Substitutions in a minibinder designed against an IS1 family transposase from Methanococcales

Target sequence: MNWIGEFKKKDSEKEIIPNYAGTHIEVDEMYSFIKTKSNKAWIWVAIDKYTGLIVAHKTGDRSEETLKELLKEIPNKIVNKCIFYTDKWKAYNILPKDRHVVGKKYTRRVERVFLTFRSSYARLVRRSIRYSKSKEIHNIILDLLVYFYNEKIMSNYEK

Starting binder sequence: NEELEKIFKRLVKKVTKRGDIDLFEFAFEFVSDYNKEDGELFKELLKEQSPEEYEEVIERIKQ

This is the structural model for those sequences.
């Protein structure tokens, strides 16, 4: 998703992006809550600390390699200059030390995103919806959750 | 909407390749809970890509 580049290029009066968008990025990971027949996966999310927009997400294991793949999804203009906020998990040791702040209290945006995802998904499951529980479908459901989360954030800026 | 169309096209390919009508029904209801217009867009993309599966899906979601 190319949210920041498009956001910053708009000249609509309804689009108000803070000058500091893309400068502070929260990253966190959690076991996936989306039912799947495959091995459990971890969901990684990178969120702009000021706007609340998700700038990248990735499913995988809990390794440095998966984090590297997540970072590749962040626009280069952001990933090469931003300050990262994470917990102490060892995979985060690959982040540049001069641009890395550690502390679980600094990832509150990501925590709220995960709660929102769980709530949205639980609502749909309660309707007894049948579907193939493959890894591919897991990732499409996650893509939809991310998309609609970002759309709601974007709508708040438009009023 | 361009981002959403990309997601929908990936989903339609999976539905078409596997003939998985249940997946389409799930995704249609999921999307429509957020925005009914987006649900209609998703149906239109399925119709364009896979008219046979579209006809079957429409029969299943008659409401």
């Amino acid at each position: 998703m190319n949210w920041i580049g498009e956001f910053k290029k708009k000249d609509s009066e309804k689009e108000i992006i803070p000058n500091y968008a893309g400068t502070h990025i929260e990253v966190d990971e959690m076991y996936s809550f989306i039912k799947t027949k495959s091995n459990k996966a971890w969901i990684w999310v990178a969120i702009d600390k000021y706007t609340g927009l998700i700038v990248a997400h990735k499913t995988g294991d809990r390794s440095e390699e998966t984090l590297k793949e997540l970072l590749k999804e962040i626009p280069n203009k952001i990933v090469n200059k931003c300050i990262f906020y994470t917990d102490k998990w060892k995979a985060y040791n690959i982040l540049p030390k001069d641009r890395h702040v550690v502390g679980k209290k600094y990832t509150r945006r990501v925590e709220r995103v995960f709660l929102t995802f769980r709530s949205s998904y639980a609502r749909l499951v309660r309707r007894s919806i049948r579907y193939s529980k493959s890894k591919e479908i897991h990732n499409i459901i996650l893509d939809l959750l991310v998309y609609f989360y970002n759309e709601k954030i974007m709508s708040n800026y438009e009023k | 909407n361009e981002e959403l169309e990309k997601i929908f096209k990936r989903l339609v390919k999976k539905v078409t390749k596997r003939g998985d009508i249940d997946l389409f029904e799930f995704a249609f209801e999921f999307v429509s809970d957020y925005n009914k217009e987006d649900g209609e867009l998703f149906k239109e993309l399925l119709k364009e890509q896979s008219p046979e599966e579209y006809e079957e899906v429409i029969e299943r979601i008659k409401q």

All structures and changes in binding described here were computed, and none was measured.

1. F26→L, in binder helix 2, was predicted to boost binding over the starting design. The phenylalanine had rested against target I129, Y131 and I141; leucine kept Y131 and met L124 and R127 instead of the isoleucines. Binder D20 exchanged its hydrogen bond to target S132 for polar contacts with R130 and Y131, and binder F8 reached target L144, while binder L4 and D33 lost target F148 and R127, respectively. A smaller hydrophobic side chain may have let the helix settle more favorably. The substitution was kept.

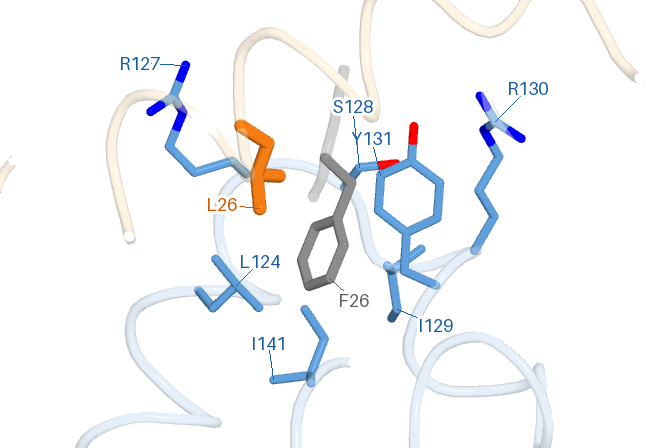
F26→L beside target L124, R127, I129, Y131 and I141, with the old side chain gray, the new one orange and target residues blue. Each close-up shows one of several predicted models, with close polar atoms joined by dashes; the text goes by what most predictions agree on, which may be fewer bonds.

2. V31→I ranked better than design 1 and was also kept. In helix 2, valine had touched target L144 and F148, whereas isoleucine touched only L144. The extra carbon may have filled this hydrophobic site more snugly, but the contacts alone did not explain the gain.

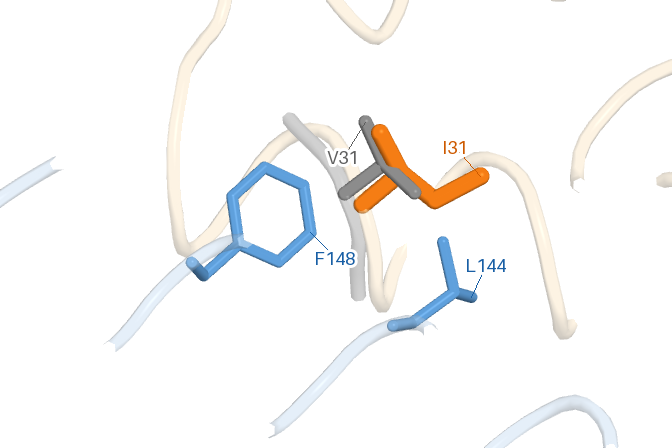
V31→I with target L144 and F148.

3. L4→Y + F8→I + K14→V, all in helix 1, was predicted to be harmful, leaving design 2 as the best design so far. Tyrosine spread from target Y147 onto L144 and F148, and I8 retained the contact with L144. Valine lost the lysine's salt bridge to target E136 and traded I137 for I140, while binder R18 gained a hydrogen bond to target S134. The loss could not be assigned to any one substitution.

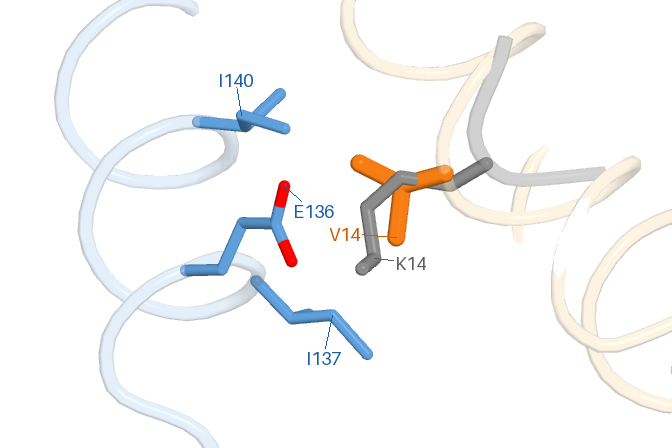
K14→V with target E136, I137 and I140.

4. A27→V ranked worse than design 2. Alanine at this helix 2 position had made no consistent target contact, and valine only grazed target I141 and L144. Meanwhile, binder E3, K14 and F30 lost their respective contacts with target Y147, I137 and I141. The branched side chain may have crowded a tight space.

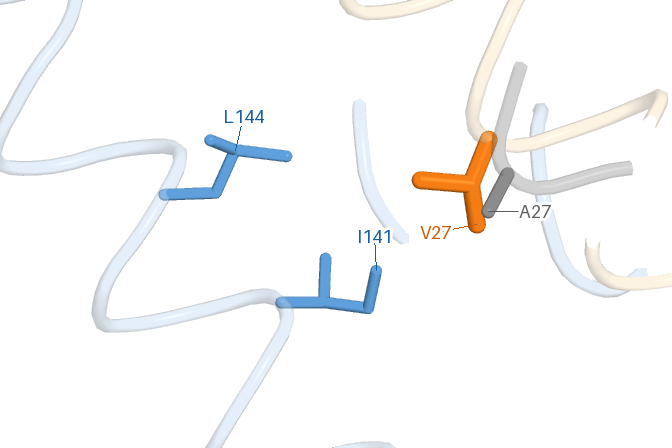
A27→V near target I141 and L144.

5. E3→R + L23→A + F30→Y was predicted to diminish binding sharply, and the binder could not be placed reliably. In design 2, binder E3 had lain against target Y147, L23 against Y131 and I137, and F30 against L124, I141 and L145. A charge reversal, a shortened hydrophobic side chain and a hydroxyl added in nonpolar surroundings were all possible causes.

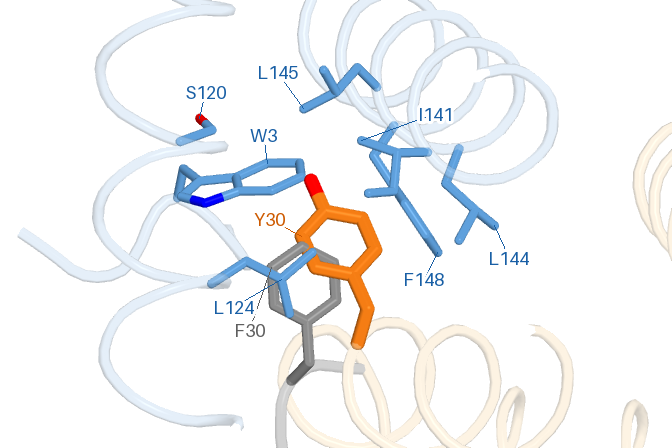
F30→Y among target S120, L124, I141, L144, L145 and F148.

6. With E29→I, the binder ranked far worse than design 2 and had no dependable bound arrangement. The glutamate, in helix 2, had formed a salt bridge with target R127. Isoleucine could not supply that charge and may also have suited the polar surroundings poorly.

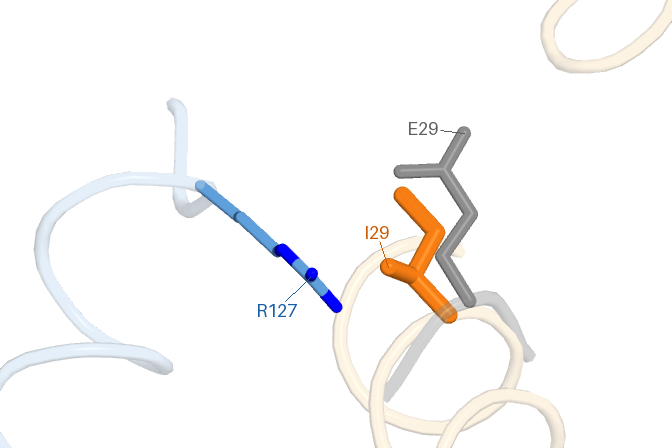
E29→I beside target R127.

7. L11→A + D22→E + F30→Y was predicted to be very harmful relative to design 2, again leaving the binder's position uncertain. Binder L11 had covered target I140, and D22 had paired with target R130. F30→Y was common to this design and design 5, which cast suspicion on the hydroxyl, but it was never tested alone.

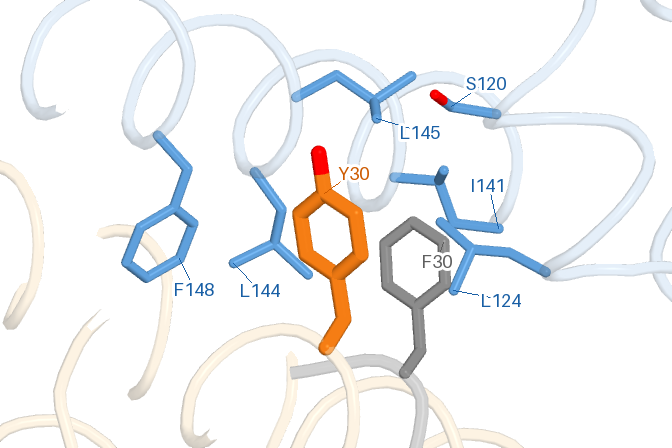
F30→Y with target S120, L124, I141, L144, L145 and F148.

8. D22→M, early in helix 2, was predicted to be harmless but no improvement, so design 2 was retained. Methionine gave up the salt bridge to target R130 and only brushed S128, R130 and Y131. Binder F30 gained target S120, while binder L26 lost target L124. This salt bridge appeared dispensable.

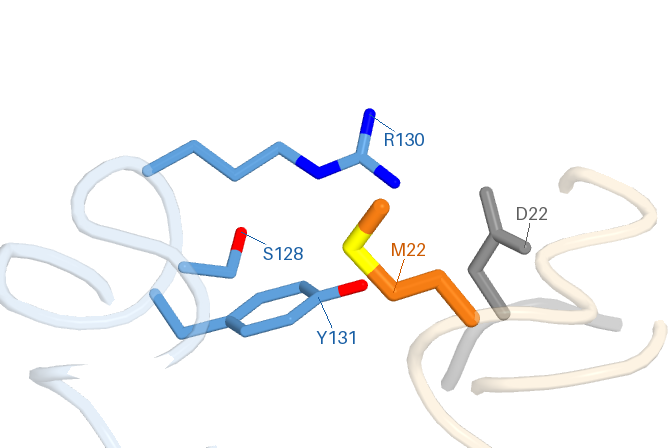
D22→M near target S128, R130 and Y131.

9. I7→F ranked far worse than design 2. In helix 1, isoleucine had sat against target D143 and L144; phenylalanine met L144 and Y147, and the binder moved on the target. Binder F8 slid from target L144 to F148, and binder E3 and R10 lost target Y147 and I140, respectively. New contacts from binder K14 and R18 to target D143 and E136 did not compensate. The ring was probably too bulky for the original fit.

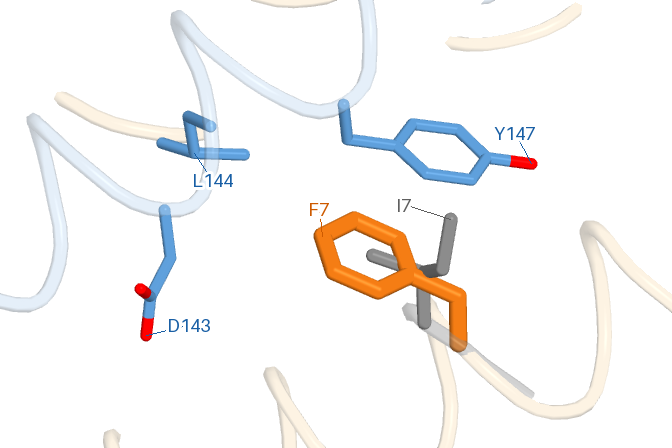
I7→F with target D143, L144 and Y147, the old binder laid onto the new pose.

10. A large drop in binding from design 2 was predicted for N35→I, and no trustworthy placement emerged. The asparagine, in the loop after helix 2, had only skimmed target F148. Its value may have lain in shaping the binder, since asparagine often caps helices and adopts turn conformations that isoleucine disfavors.

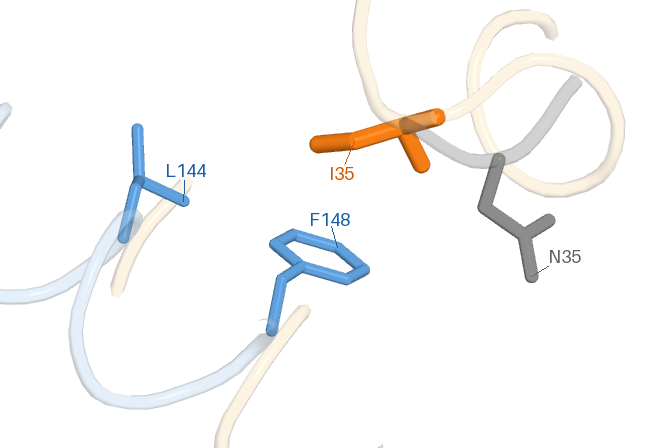
N35→I near target L144 and F148.

11. D20→F was predicted to be very harmful compared with design 2, with the bound position unresolved. From the loop before helix 2, aspartate had made a salt bridge to target R130 and a hydrogen bond to Y131. A large nonpolar ring probably fitted badly where a small polar group had served.

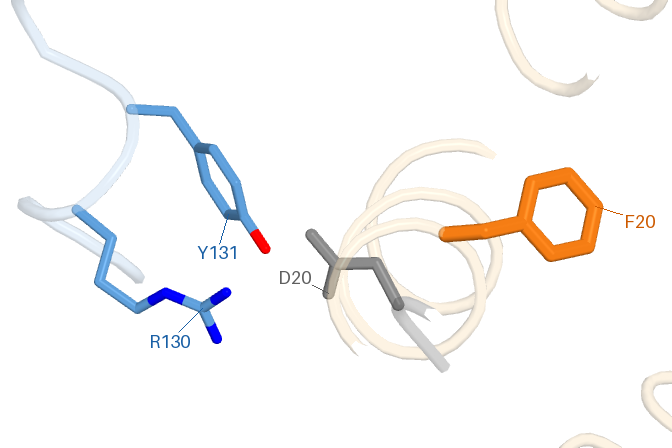
D20→F with target R130 and Y131, the variant laid onto the earlier design's pose.

12. N35→P ranked far worse than design 2. Proline lost the faint contact with target F148, and binder D22, F30 and I31 lost target R130, L145 and L144, respectively. Binder N1 and L4 gained target Y147 and F148 to no avail. As in design 10, disturbing the loop may have unsettled the preceding helix.

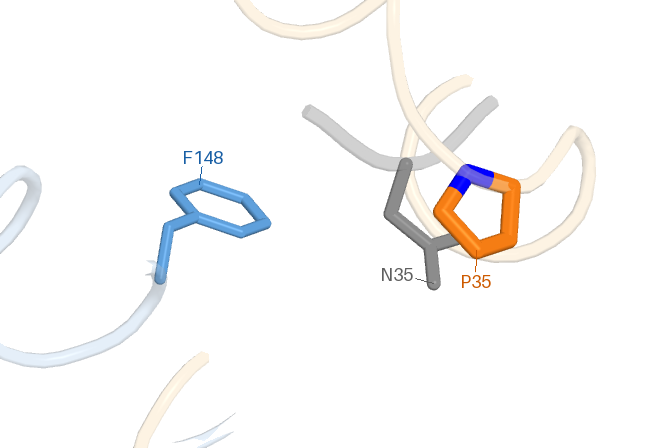
N35→P near target F148.

13. L4→I + D20→N + Y34→Q was predicted to be helpful and replaced design 2 as the best design so far. I4 added target F148 to the existing contact with Y147. N20 lay against target Y131 without the aspartate's salt bridge or hydrogen bond. Q34, ending helix 2, kept target F148 but gave up L145 and the hydrogen bond to S120. Binder K14 and I31 gained target I140 and F148, whereas binder D22 lost its salt bridge and L23 loosened its hold on Y131 and I137. Better coverage of F148 may have outweighed these losses, though no substitution could be credited individually.

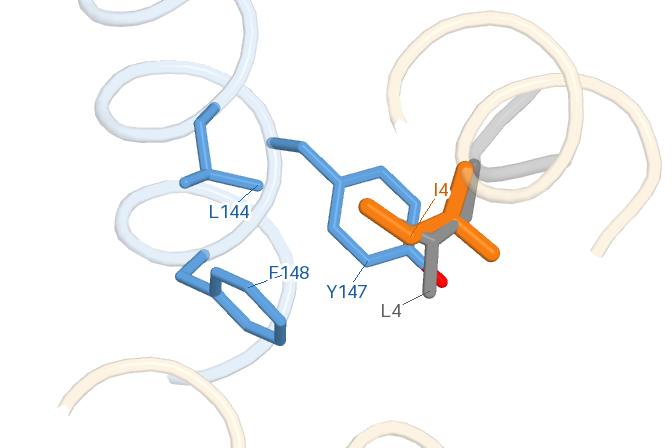
L4→I with target L144, Y147 and F148.

14. L23→V was predicted to diminish binding greatly relative to design 13. Both side chains touched target Y131, so the contacts offered no explanation. Valine is shorter and less favorable in helices, and either property could have mattered near the start of helix 2.

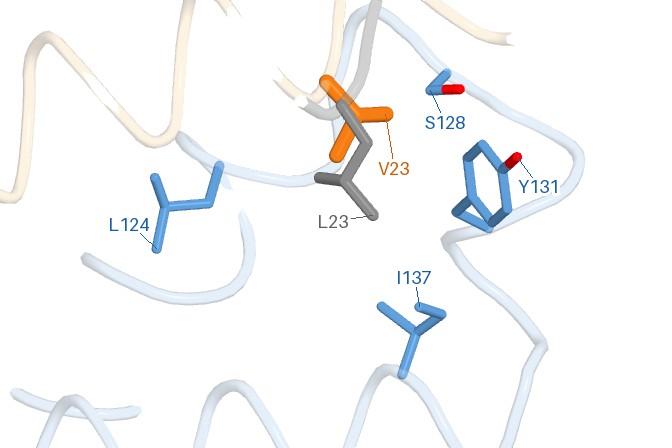
L23→V with target L124, S128, Y131 and I137.

15. Q34→F ranked far worse than design 13. Phenylalanine touched target F148 just as glutamine had, and binder E29 and D33 even gained salt bridges to target R127 and R123. The contacts did not account for the loss. Since tyrosine and glutamine had both been accommodated, this position may need a polar group.

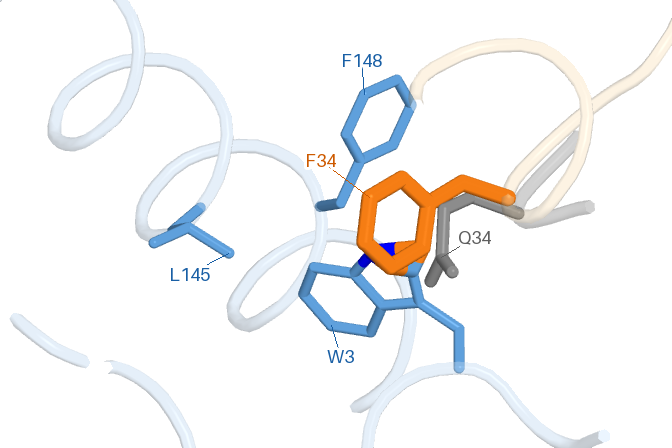
Q34→F with target W3, L145 and F148.

16. For P51→E, the prediction was a boost in binding over design 13, and the substitution was carried forward. Neither residue, in binder helix 4, engaged the target. Binder L23 regained target I137, while binder K14 lost target I140. The benefit was presumably indirect, perhaps through the binder's fold or its added negative charge.

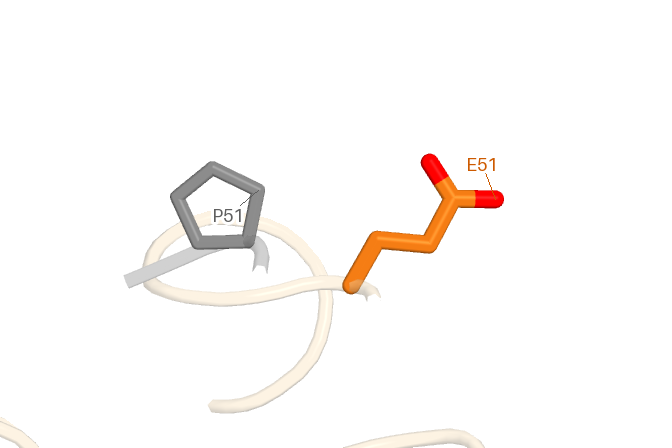
P51→E, with no target residue close enough to be drawn.

17. L23→Y was predicted to be harmful compared with design 16. Tyrosine kept target Y131 and lost I137, instead touching L124 and hydrogen bonding to its backbone; binder F30 also gained target S120. Together with design 14, this suggested that leucine's size and shape suited the site better than a smaller or larger side chain.

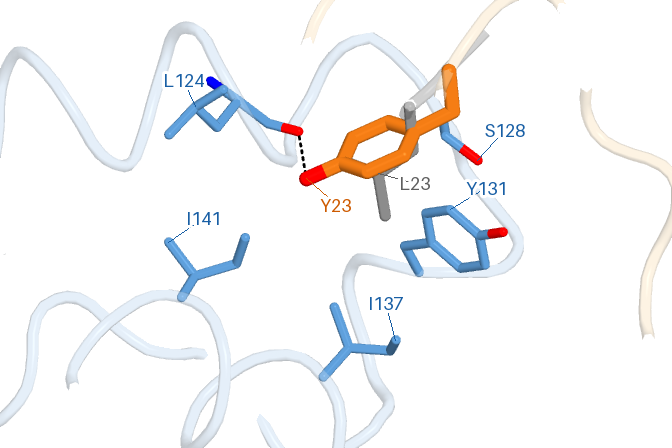
L23→Y with target L124, S128, Y131, I137 and I141.

18. I4→V ranked far worse than design 16. Isoleucine had spanned target Y147 and F148, but valine, one carbon smaller, reached only Y147. The lost hydrophobic contact was a likely cause, although design 3 had shown that touching F148 from this position did not guarantee improvement.

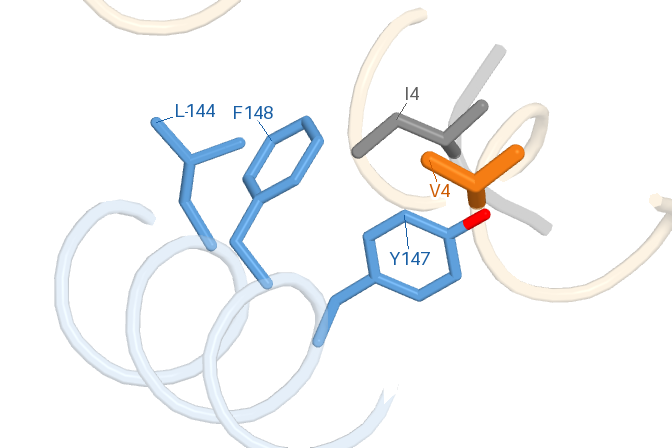
I4→V with target L144, Y147 and F148.

19. K14→V was predicted to be harmless, ranking about level with design 16, and was not kept. Valine stayed against target E136 and I137 without the salt bridge to E136, so that charge pair seemed to add little. In hindsight, L4→Y or F8→I was the likelier source of the loss in design 3, although the background differed.

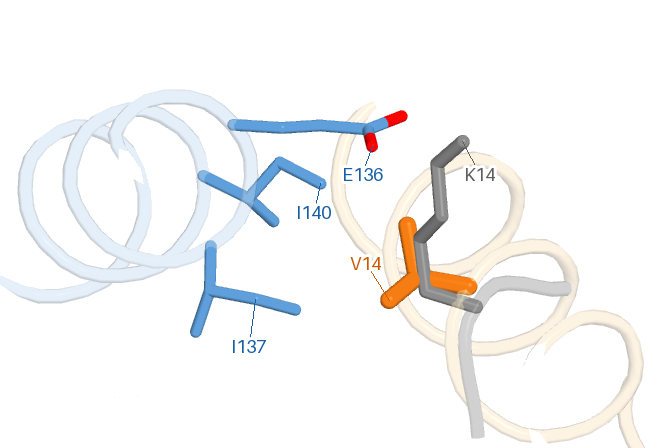
K14→V beside target E136, I137 and I140.

Design 16 was the best overall and ranked far better than the starting binder, with a confidently predicted interface. It carried L4→I + D20→N + F26→L + V31→I + Y34→Q + P51→E.

Final binder sequence: NEEIEKIFKRLVKKVTKRGNIDLFELAFEFISDQNKEDGELFKELLKEQSEEEYEEVIERIKQ

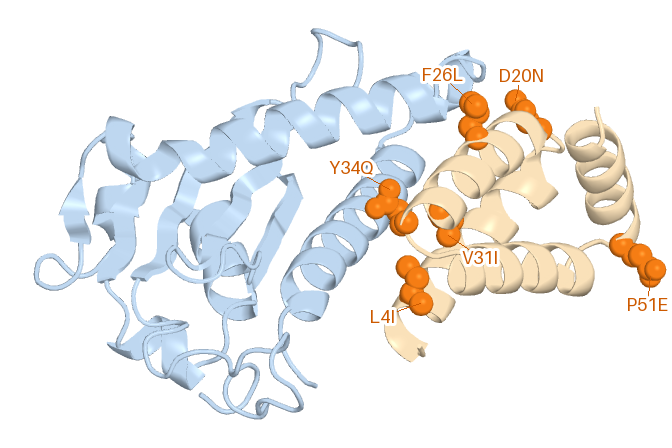
The final complex, with the target pale blue, the binder pale orange and side chains that differ from the start as orange spheres.

The predictions favored a binder that covered the target's hydrophobic surface with closely fitting side chains. In helix 1, I4 spanned target Y147 and F148, I7 and F8 met L144, and L11 covered I140. In helix 2, L23 lay against target Y131 and I137, L26 against L124, F30 against L124, L144 and L145, and I31 against L144 and F148. Medium-sized aliphatic residues were preferred at binder positions 4, 7, 23, 26 and 31, and alanine at 27. Phenylalanine remained the safest choice at 30.

Around this core, the predictions favored a small polar residue at binder position 20, a polar group at 34, asparagine at 35 and glutamate at 29 and 51. Binder R10 paired with target D143 in both the starting and final designs but was not tested, whereas the salt bridges from positions 14 and 22 could be removed at little predicted cost. The substitutions to avoid were valine at 4, 23 or 27, aromatic rings at 7, 20 or 23, phenylalanine at 34, isoleucine at 29, and isoleucine or proline at 35.